Designing a nanobody against a molybdopterin synthase subunit

Let's begin with an arginine. It sits on a helix of our target, the molybdopterin synthase sulfur carrier subunit from Alphaproteobacteria, and our starting nanobody surrounds it with acidic and hydrophobic side chains.

Here is the target: MTKLLFFGRTRDAAGCGEMDCEIPAAIESVADLRAWIASRDPALGAVLAARDIRVAADQCICVNEGASIRGASEIAFMPPLSGG

Here is the starting nanobody: EVQLVESGGGVVQPGGSLRLSCAASGFTFSDYWMHWVRQAPGKGPEWVSSIDDEGNMLLYADSVKGRFTISRDNSKNTLYLQMNSLRPEDTALYYCARTNSRSSSRPTDPSGYDYSSQGTLVTVSS

Co-folded model of the target and the binder:
């Protein structure tokens, strides 16, 4: 099981702050993960596809869409920091 | 005809456990996200937990996270809710529900369900 964490508007789209997932072995990269989520929940997937939503695997910011998420225990979806 | 029939409710002391079942018929169960919803006396419906069609995505309301476990067995067309560490505030009528879309919707608003069971009463009382 991998825990997905949702912050800001991604939390609003998910309806809660986290989701427990059994991610299929074929899902290797950040891009793969976004596509898989969209196939299971198109509304959430559309929000996660926004270009400003960043991903961190085990608290390490993924620098591009090809970054691996294999072996991560937690994967966070984060909008940019909003100014106050 | 779509039918959802739940069972497993009852009276239990705080800290106790119950397992709810929801038997589905009249539709392709394995194509749909399934949900548990509860309604406490004098309150509106409250979403509890959801599970995707294959059992790979599990969601829980903050109030039950870590205590409740949702699961499904698509070969038996059955949805389950394992409730542990029960508290008096968990007292409610519990029912299972399906959305009106296949595999894509997880409503945070109970009004988004197109079919629901009649409910089984869970009472947590010392």
């Amino acid at each position: 099981m991998t825990k997905l964490l949702f912050f800001g508007r991604t939390r609003d789209a998910a309806g809660c702050g986290e989701m427990d997932c059994e991610i299929p072995a074929a899902i290797e990269s950040v891009a793969d993960l976004r596509a898989w989520i969209a196939s299971r929940d198109p509304a959430l997937g559309a929000v996660l596809a926004a270009r400003d939503i960043r991903v961190a695997a085990d608290q390490c910011i993924c620098v591009n869409e090809g970054a691996s998420i294999r072996g991560a225990s937690e994967i966070a979806f984060m909008p940019p920091l909003s100014g106050g | 005809e779509v039918q959802l029939v739940e069972s497993g409710g009852g009276v239990v002391q705080p800290g106790g456990s119950l397992r709810l079942s929801c038997a589905a018929s009249g539709f392709t169960f394995s194509d749909y996200w399934m949900h548990w919803v509860r309604q406490a006396p004098g309150k509106g419906p409250e979403w509890v937990s959801s599970i995707d069609d294959e059992g790979n995505m599990l969601l829980y309301a903050d109030s039950v996270k870590g205590r409740f476990t949702i699961s499904r067995d698509n070969s038996k067309n059955t949805l389950y809710l394992q409730m542990n560490s029960l508290r008096p505030e968990d007292t409610a009528l519990y029912y299972c529900a399906r959305t009106n879309s296949r595999s894509s919707s997880r409503p945070t608003d109970p009004s988004g369900y197109d079919y629901s069971s009649q409910g089984t009463l869970v009472t947590v009382s010392s």

Every structure and binding effect here is computed, and none is measured. Numbering runs sequentially along each chain, with no antibody scheme.

That arginine is target R40, and it forms salt bridges with binder D52 and D53 in CDR2, the second binding loop. Further along, binder N56 and L58 pair their backbones with target E22 and D20, while CDR3 reaches toward target A14 and G15. Each mutant is made from the best design so far, the incumbent, and compared with it.

1. We start with W33->S, M57->E and S103->W. In CDR1, W33 hydrogen bonds to the backbone of target R40. In CDR2, M57 lies against target M19, W36, I37 and R40, while S103 in CDR3 has no lasting partner. This mutant probably binds far worse, according to the prediction. No reliable pose emerges, but putting a charge into a largely hydrophobic patch is one plausible cause.

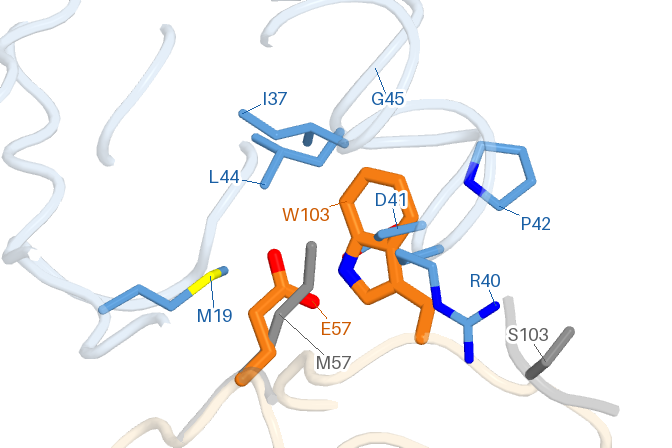
S103->W and M57->E are overlaid on the earlier pose near target M19, I37 and R40, with old side chains gray, new ones orange and target residues blue. Here and below, any dashes link polar atoms that lie close in one sampled model; some don't hold up in repeat predictions, and the text doesn't count them.

2. Now take S103->G alone, at that same unengaged position. The modelled interaction keeps about the strength of the incumbent, which stays. Glycine finds no partner either, so the serine side chain seems to contribute little.

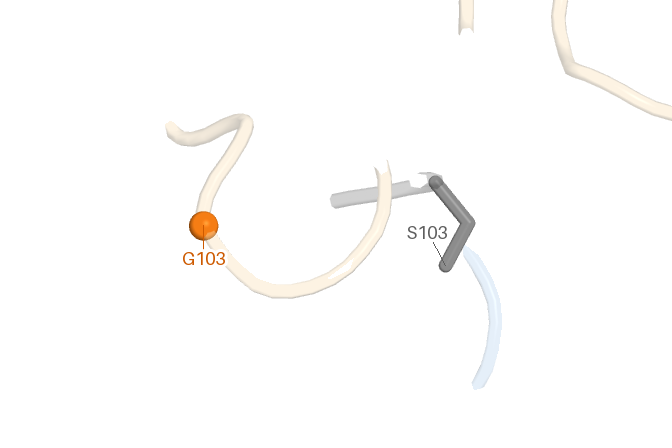
S103->G is shown with the old binder overlaid on the new pose and no target residue near enough to draw.

3. Next come W33->Y, M57->W and S104->M. W33 and M57 both meet target R40, whereas S104 makes no steady contact. On this prediction, the mutations would make binding weaker. Tyrosine keeps the hydrogen bond, and tryptophan reaches target C21, D41 and L44 but leaves W36. Binder M104 and S105 gain backbone hydrogen bonds to target D41. Elsewhere, binder K65 loses its salt bridge to target D20, and binder R102 brings a like charge close to R40. The rearrangement may cost more than the new contacts repay.

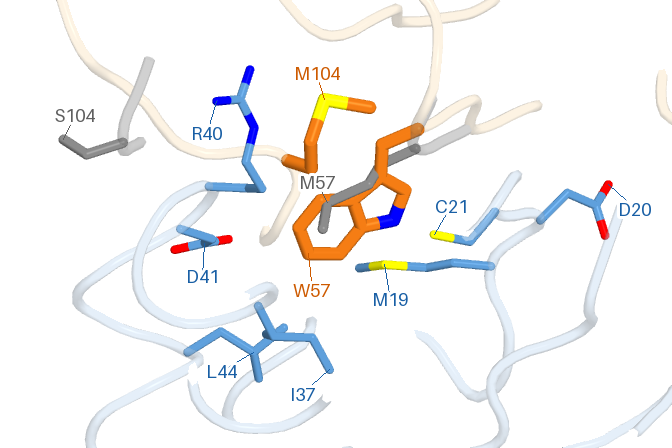
M57->W and S104->M appear with target M19, C21, R40, D41 and L44.

4. N56->P changes a residue that pairs its backbone with target E22 and rests against target W36. Assessed against the target, this mutant shows a large predicted loss in affinity. There is no dependable pose to inspect. Proline lacks an amide hydrogen and constrains the backbone, so it probably disrupts that pairing.

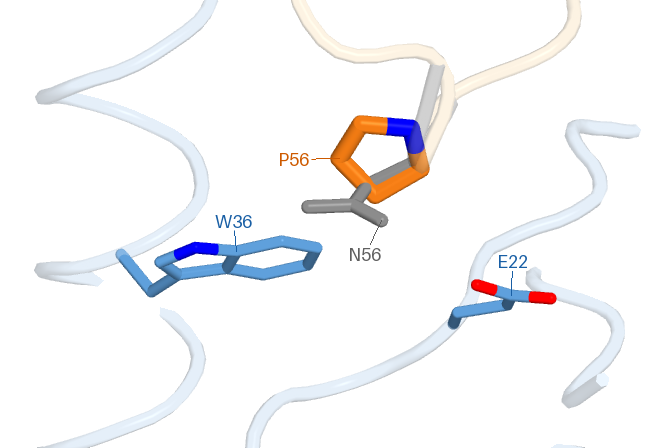
N56->P appears beside target E22 and W36.

5. Consider E54->R, S104->T and R106->H. E54 leans on target R40, and S104 is free. R106, in CDR3, hydrogen bonds to the backbone of target A14 and forms a salt bridge with target D41. As a result of these mutations, predicted affinity decreases. R54 puts a positive charge beside R40, T104 grazes target A43, and H106 bonds to the backbone of target D12 and A13 without the salt bridge. Repulsion and the lost charge pair could both contribute.

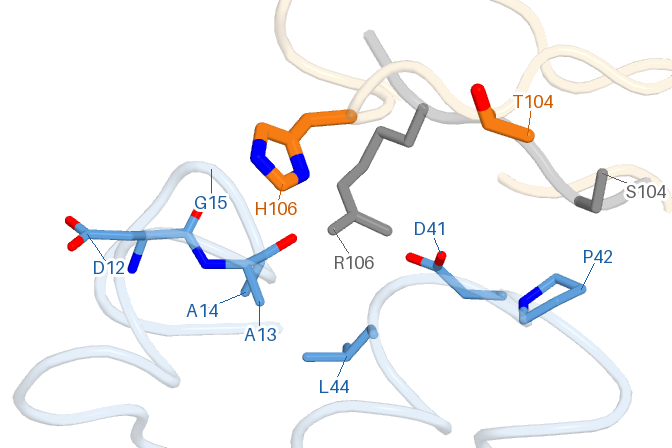
R106->H and S104->T are drawn with target D12, A13, A14 and D41.

6. Here we have D53->P, M57->F and S103->R. D53 pairs with the charge of target R40, M57 occupies the hydrophobic patch, and S103 is unengaged. Modelling suggests that the binder loses much of its affinity, and it cannot be placed with confidence. Removing a salt bridge while stiffening CDR2 may hurt, though we can't separate the mutations.

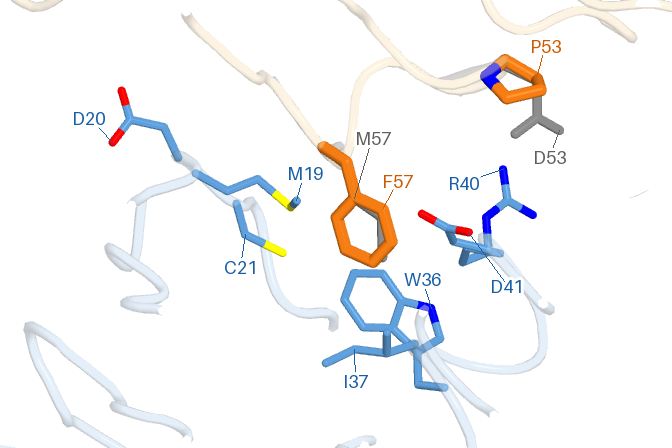
M57->F and D53->P are shown near target M19, W36 and R40.

7. N56->H, M57->A and R106->I alter the residues facing target E22, the hydrophobic patch and target D41, respectively. This mutant is predicted to bind far worse. It has no convincing pose. Alanine would presumably leave the patch underfilled, but either companion could also be responsible.

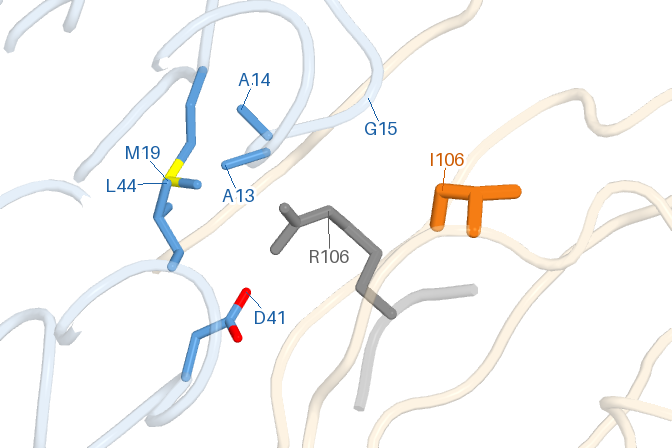
R106->I is overlaid on the earlier pose near target A14, G15 and D41.

8. What about R106->I by itself, replacing the arginine that reaches target A14 and D41? The computed interaction loses a great deal of strength against the incumbent, and the pose becomes uncertain. So this mutation alone is enough to do harm. Isoleucine can supply neither the side-chain hydrogen bond nor the salt bridge, which may matter in this particular design.

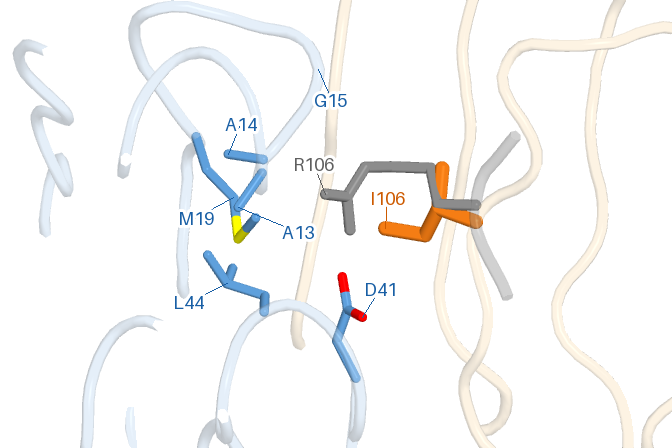
R106->I appears with target A13, A14, G15 and D41.

9. We turn to W33->R, L59->F and R106->Y. W33 bonds to target R40, L59 lies on target C16 and M19, and R106 meets target A14 and D41. On this prediction, the combination would make binding much weaker. Without a trustworthy pose, we can only suspect charge repulsion near R40 or crowding by the new rings.

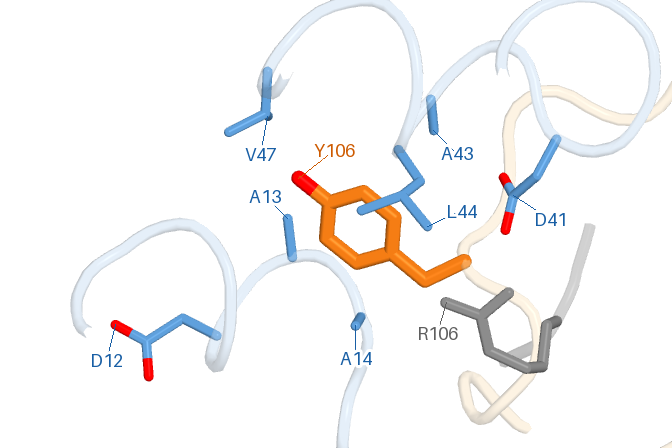
R106->Y is overlaid on the earlier pose among target A13, A14, D41 and L44.

10. Now M57->F comes alone, where methionine touches target M19, W36, I37 and R40. Judged against the target, it gives a large loss in computed affinity and no settled pose. Perhaps the rigid ring fits poorly where methionine can bend. Size alone won't explain it, because the larger tryptophan keeps a pose in mutant 3, albeit alongside other mutations.

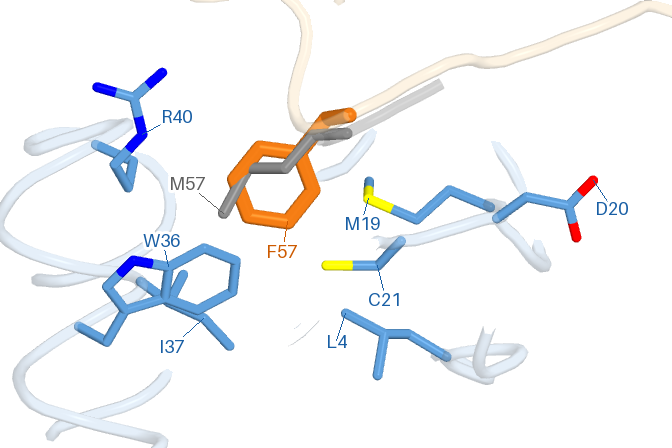
M57->F is drawn among target M19, C21, W36, I37 and R40.

11. M57->T puts a small polar residue in methionine's place on the same patch. As a result, expected affinity drops sharply, and no reliable complex is found. Threonine is short and branches next to the backbone, so it probably cannot cover the surface that methionine does.

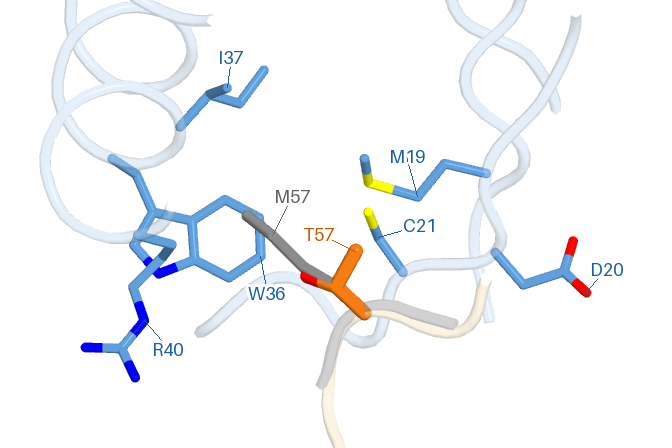
M57->T is overlaid on the earlier pose beside target M19, W36, I37 and R40.

12. N56->L returns us to the asparagine that lies along target E22 and W36. Modelling suggests that the binder gains affinity, and this mutant becomes the incumbent. Leucine keeps the backbone hydrogen bond and the same neighbors, so the contacts alone don't explain the gain. A reasonable inference is that a nonpolar side chain suits the ring of W36 better than an amide does.

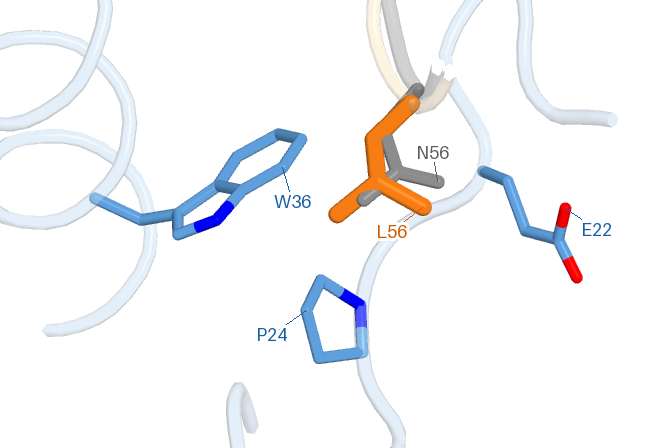
N56->L appears with target E22, P24 and W36.

13. With L56 carried forward, we look at R106->W. In this incumbent, R106 bonds to the backbone of target A13 and rests against A13 and A43. The mutant probably binds worse, going by the model. Tryptophan makes no lasting contact, which suggests that its bulk finds nowhere useful to settle.

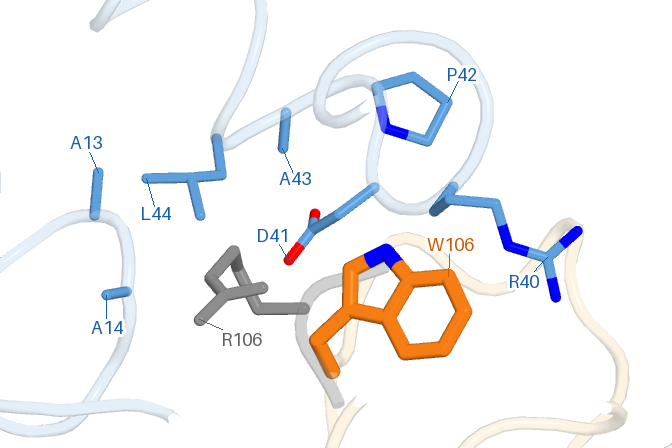
R106->W is shown near target A13, A14, D41 and A43.

14. Next are L56->V, M57->I and R106->Y. L56 lies along target E22 and W36, M57 covers the patch, and R106 meets target A13 and A43. The predicted interaction is far weaker than the incumbent's, with no credible pose. Valine and isoleucine both branch close to the backbone and may fit CDR2 badly, though tyrosine could share the blame.

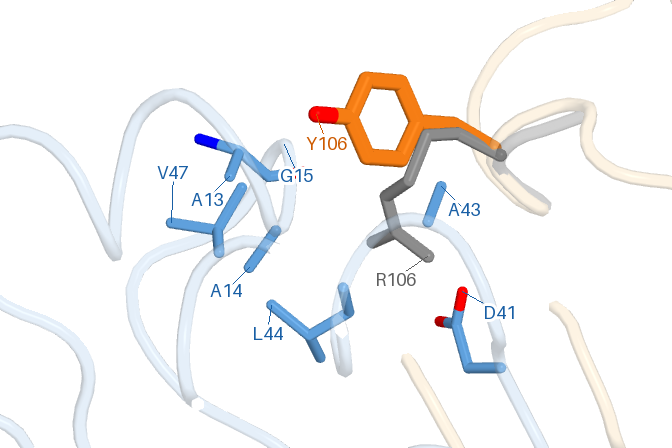
R106->Y is overlaid on the earlier pose near target A13, D41 and A43.

15. Take W33->E, L58->K and R106->W. W33 both bonds to and lies against target R40, L58 pairs its backbone with target D20, and R106 holds target A13. On this prediction, binding would be much weaker. The binder's placement is unresolved. R106->W alone costs less, so the mutations at 33 and 58 probably add harm, perhaps by uncovering R40.

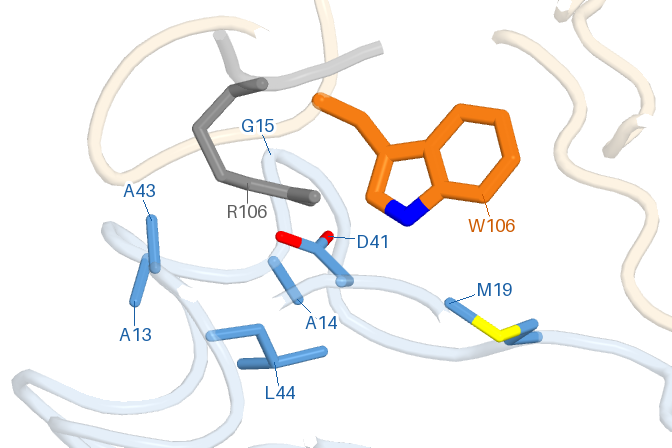
R106->W is drawn with target A13, A14, D41 and L44.

16. L56->N restores the original residue beside target E22 and W36, and comes with S101->E and R106->S. S101 only brushes target R40, while R106 bonds to target A13. Weighed against the target, this mutant shows a predicted loss in affinity. N56 keeps the backbone pairing, E101 finds no stable partner, and S106 merely skims target A13, A14 and G15. Giving up leucine likely accounts for some of the loss, and the missing hydrogen bond at 106 may add to it.

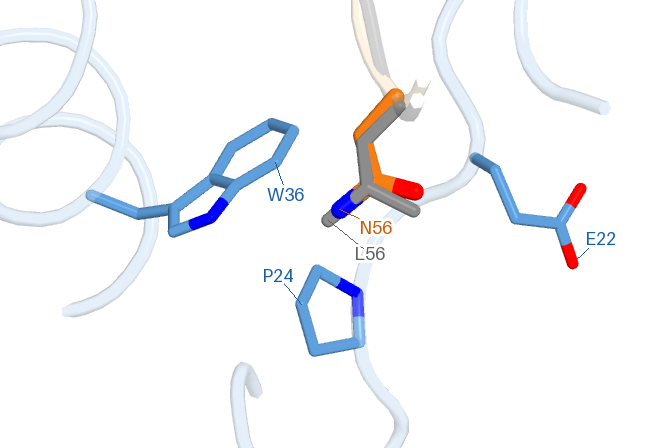
L56->N appears beside target E22, P24 and W36.

17. E54->T changes a glutamate that, in this incumbent, lies against target R40 and forms a salt bridge with it. As a result, computed affinity decreases. Threonine hardly reaches the arginine. Because this mutation stands alone, we can infer that glutamate's charge, its length or both are useful here.

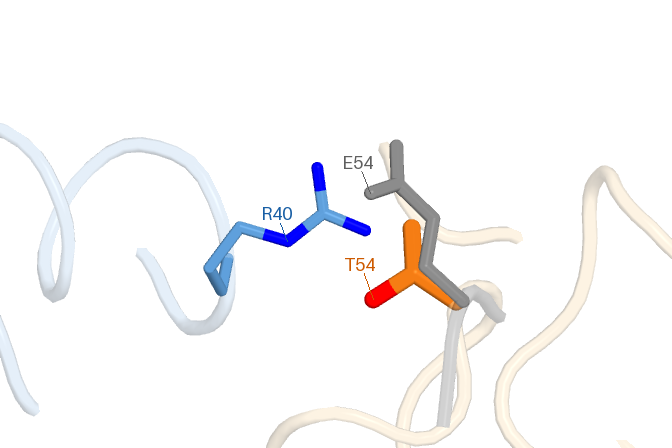
E54->T is shown with target R40.

18. Now consider M57->L, L58->F and R106->P. M57 touches target M19, W36, I37 and R40, L58 pairs with the backbone of target D20, and R106 meets target A13 and A43. Modelling suggests that the binder gains affinity, and all three mutations enter the incumbent. L57 sits against target C21, W36 and R40. F58 keeps the backbone pairing and adds packing against target M1 and D20. P106 only grazes target D12 through G15, but binder T108 gains a hydrogen bond to the backbone of G15. Meanwhile, binder L59 leaves target C16, and binder D62 loses its salt bridge to target R11. Better packing may outweigh those losses, but we can't credit any one mutation.

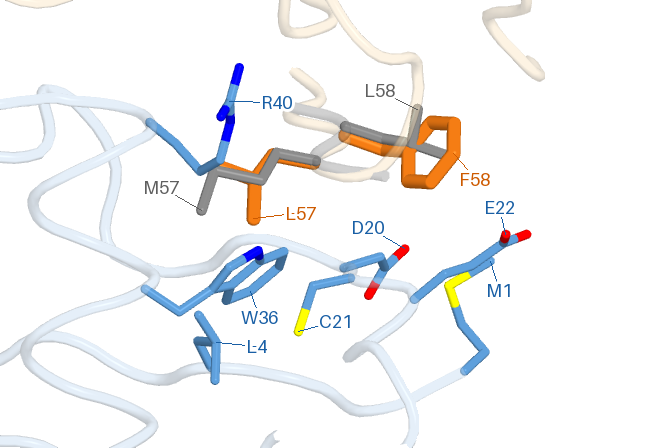
M57->L and L58->F appear with target M1, D20, C21, W36 and R40.

The best design overall is mutant 18, which carries N56->L, M57->L, L58->F and R106->P. It is predicted to bind far better than the starting nanobody, and its interface is modelled with confidence.

Here is its sequence: EVQLVESGGGVVQPGGSLRLSCAASGFTFSDYWMHWVRQAPGKGPEWVSSIDDEGLLFLYADSVKGRFTISRDNSKNTLYLQMNSLRPEDTALYYCARTNSRSSSPPTDPSGYDYSSQGTLVTVSS

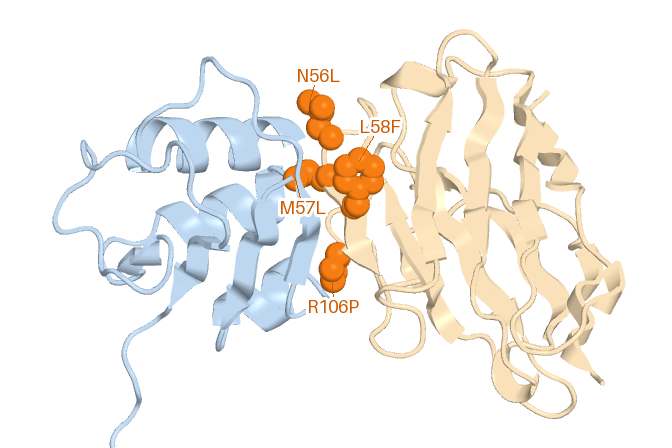
The whole final complex shows the target in pale blue and the binder in pale orange, with side chains that differ from the start as orange spheres.

So what does this target want from a binder? The predictions favor an acidic surround for target R40, supplied by binder D52, D53 and E54, with W33 lying against the arginine and bonding to its backbone. They also favor backbone pairing from binder positions 56 and 58 to target E22 and D20, with nonpolar side chains along that stretch. Leucine at 56 has direct support, while leucine at 57 and phenylalanine at 58 are supported only together with proline at 106. Binder L59, K65 and T108 complete the interface at target M19, E18 and G15, respectively.

The predictions argue against proline at 56, phenylalanine or threonine at 57, and giving up the acid at 54. At 106, isoleucine and tryptophan each lower predicted affinity, yet the best design does without arginine, so that position seems to depend on its surroundings. Above all, the modelled site favors negative charge around its arginine and a carefully fitted hydrophobic stretch beside it.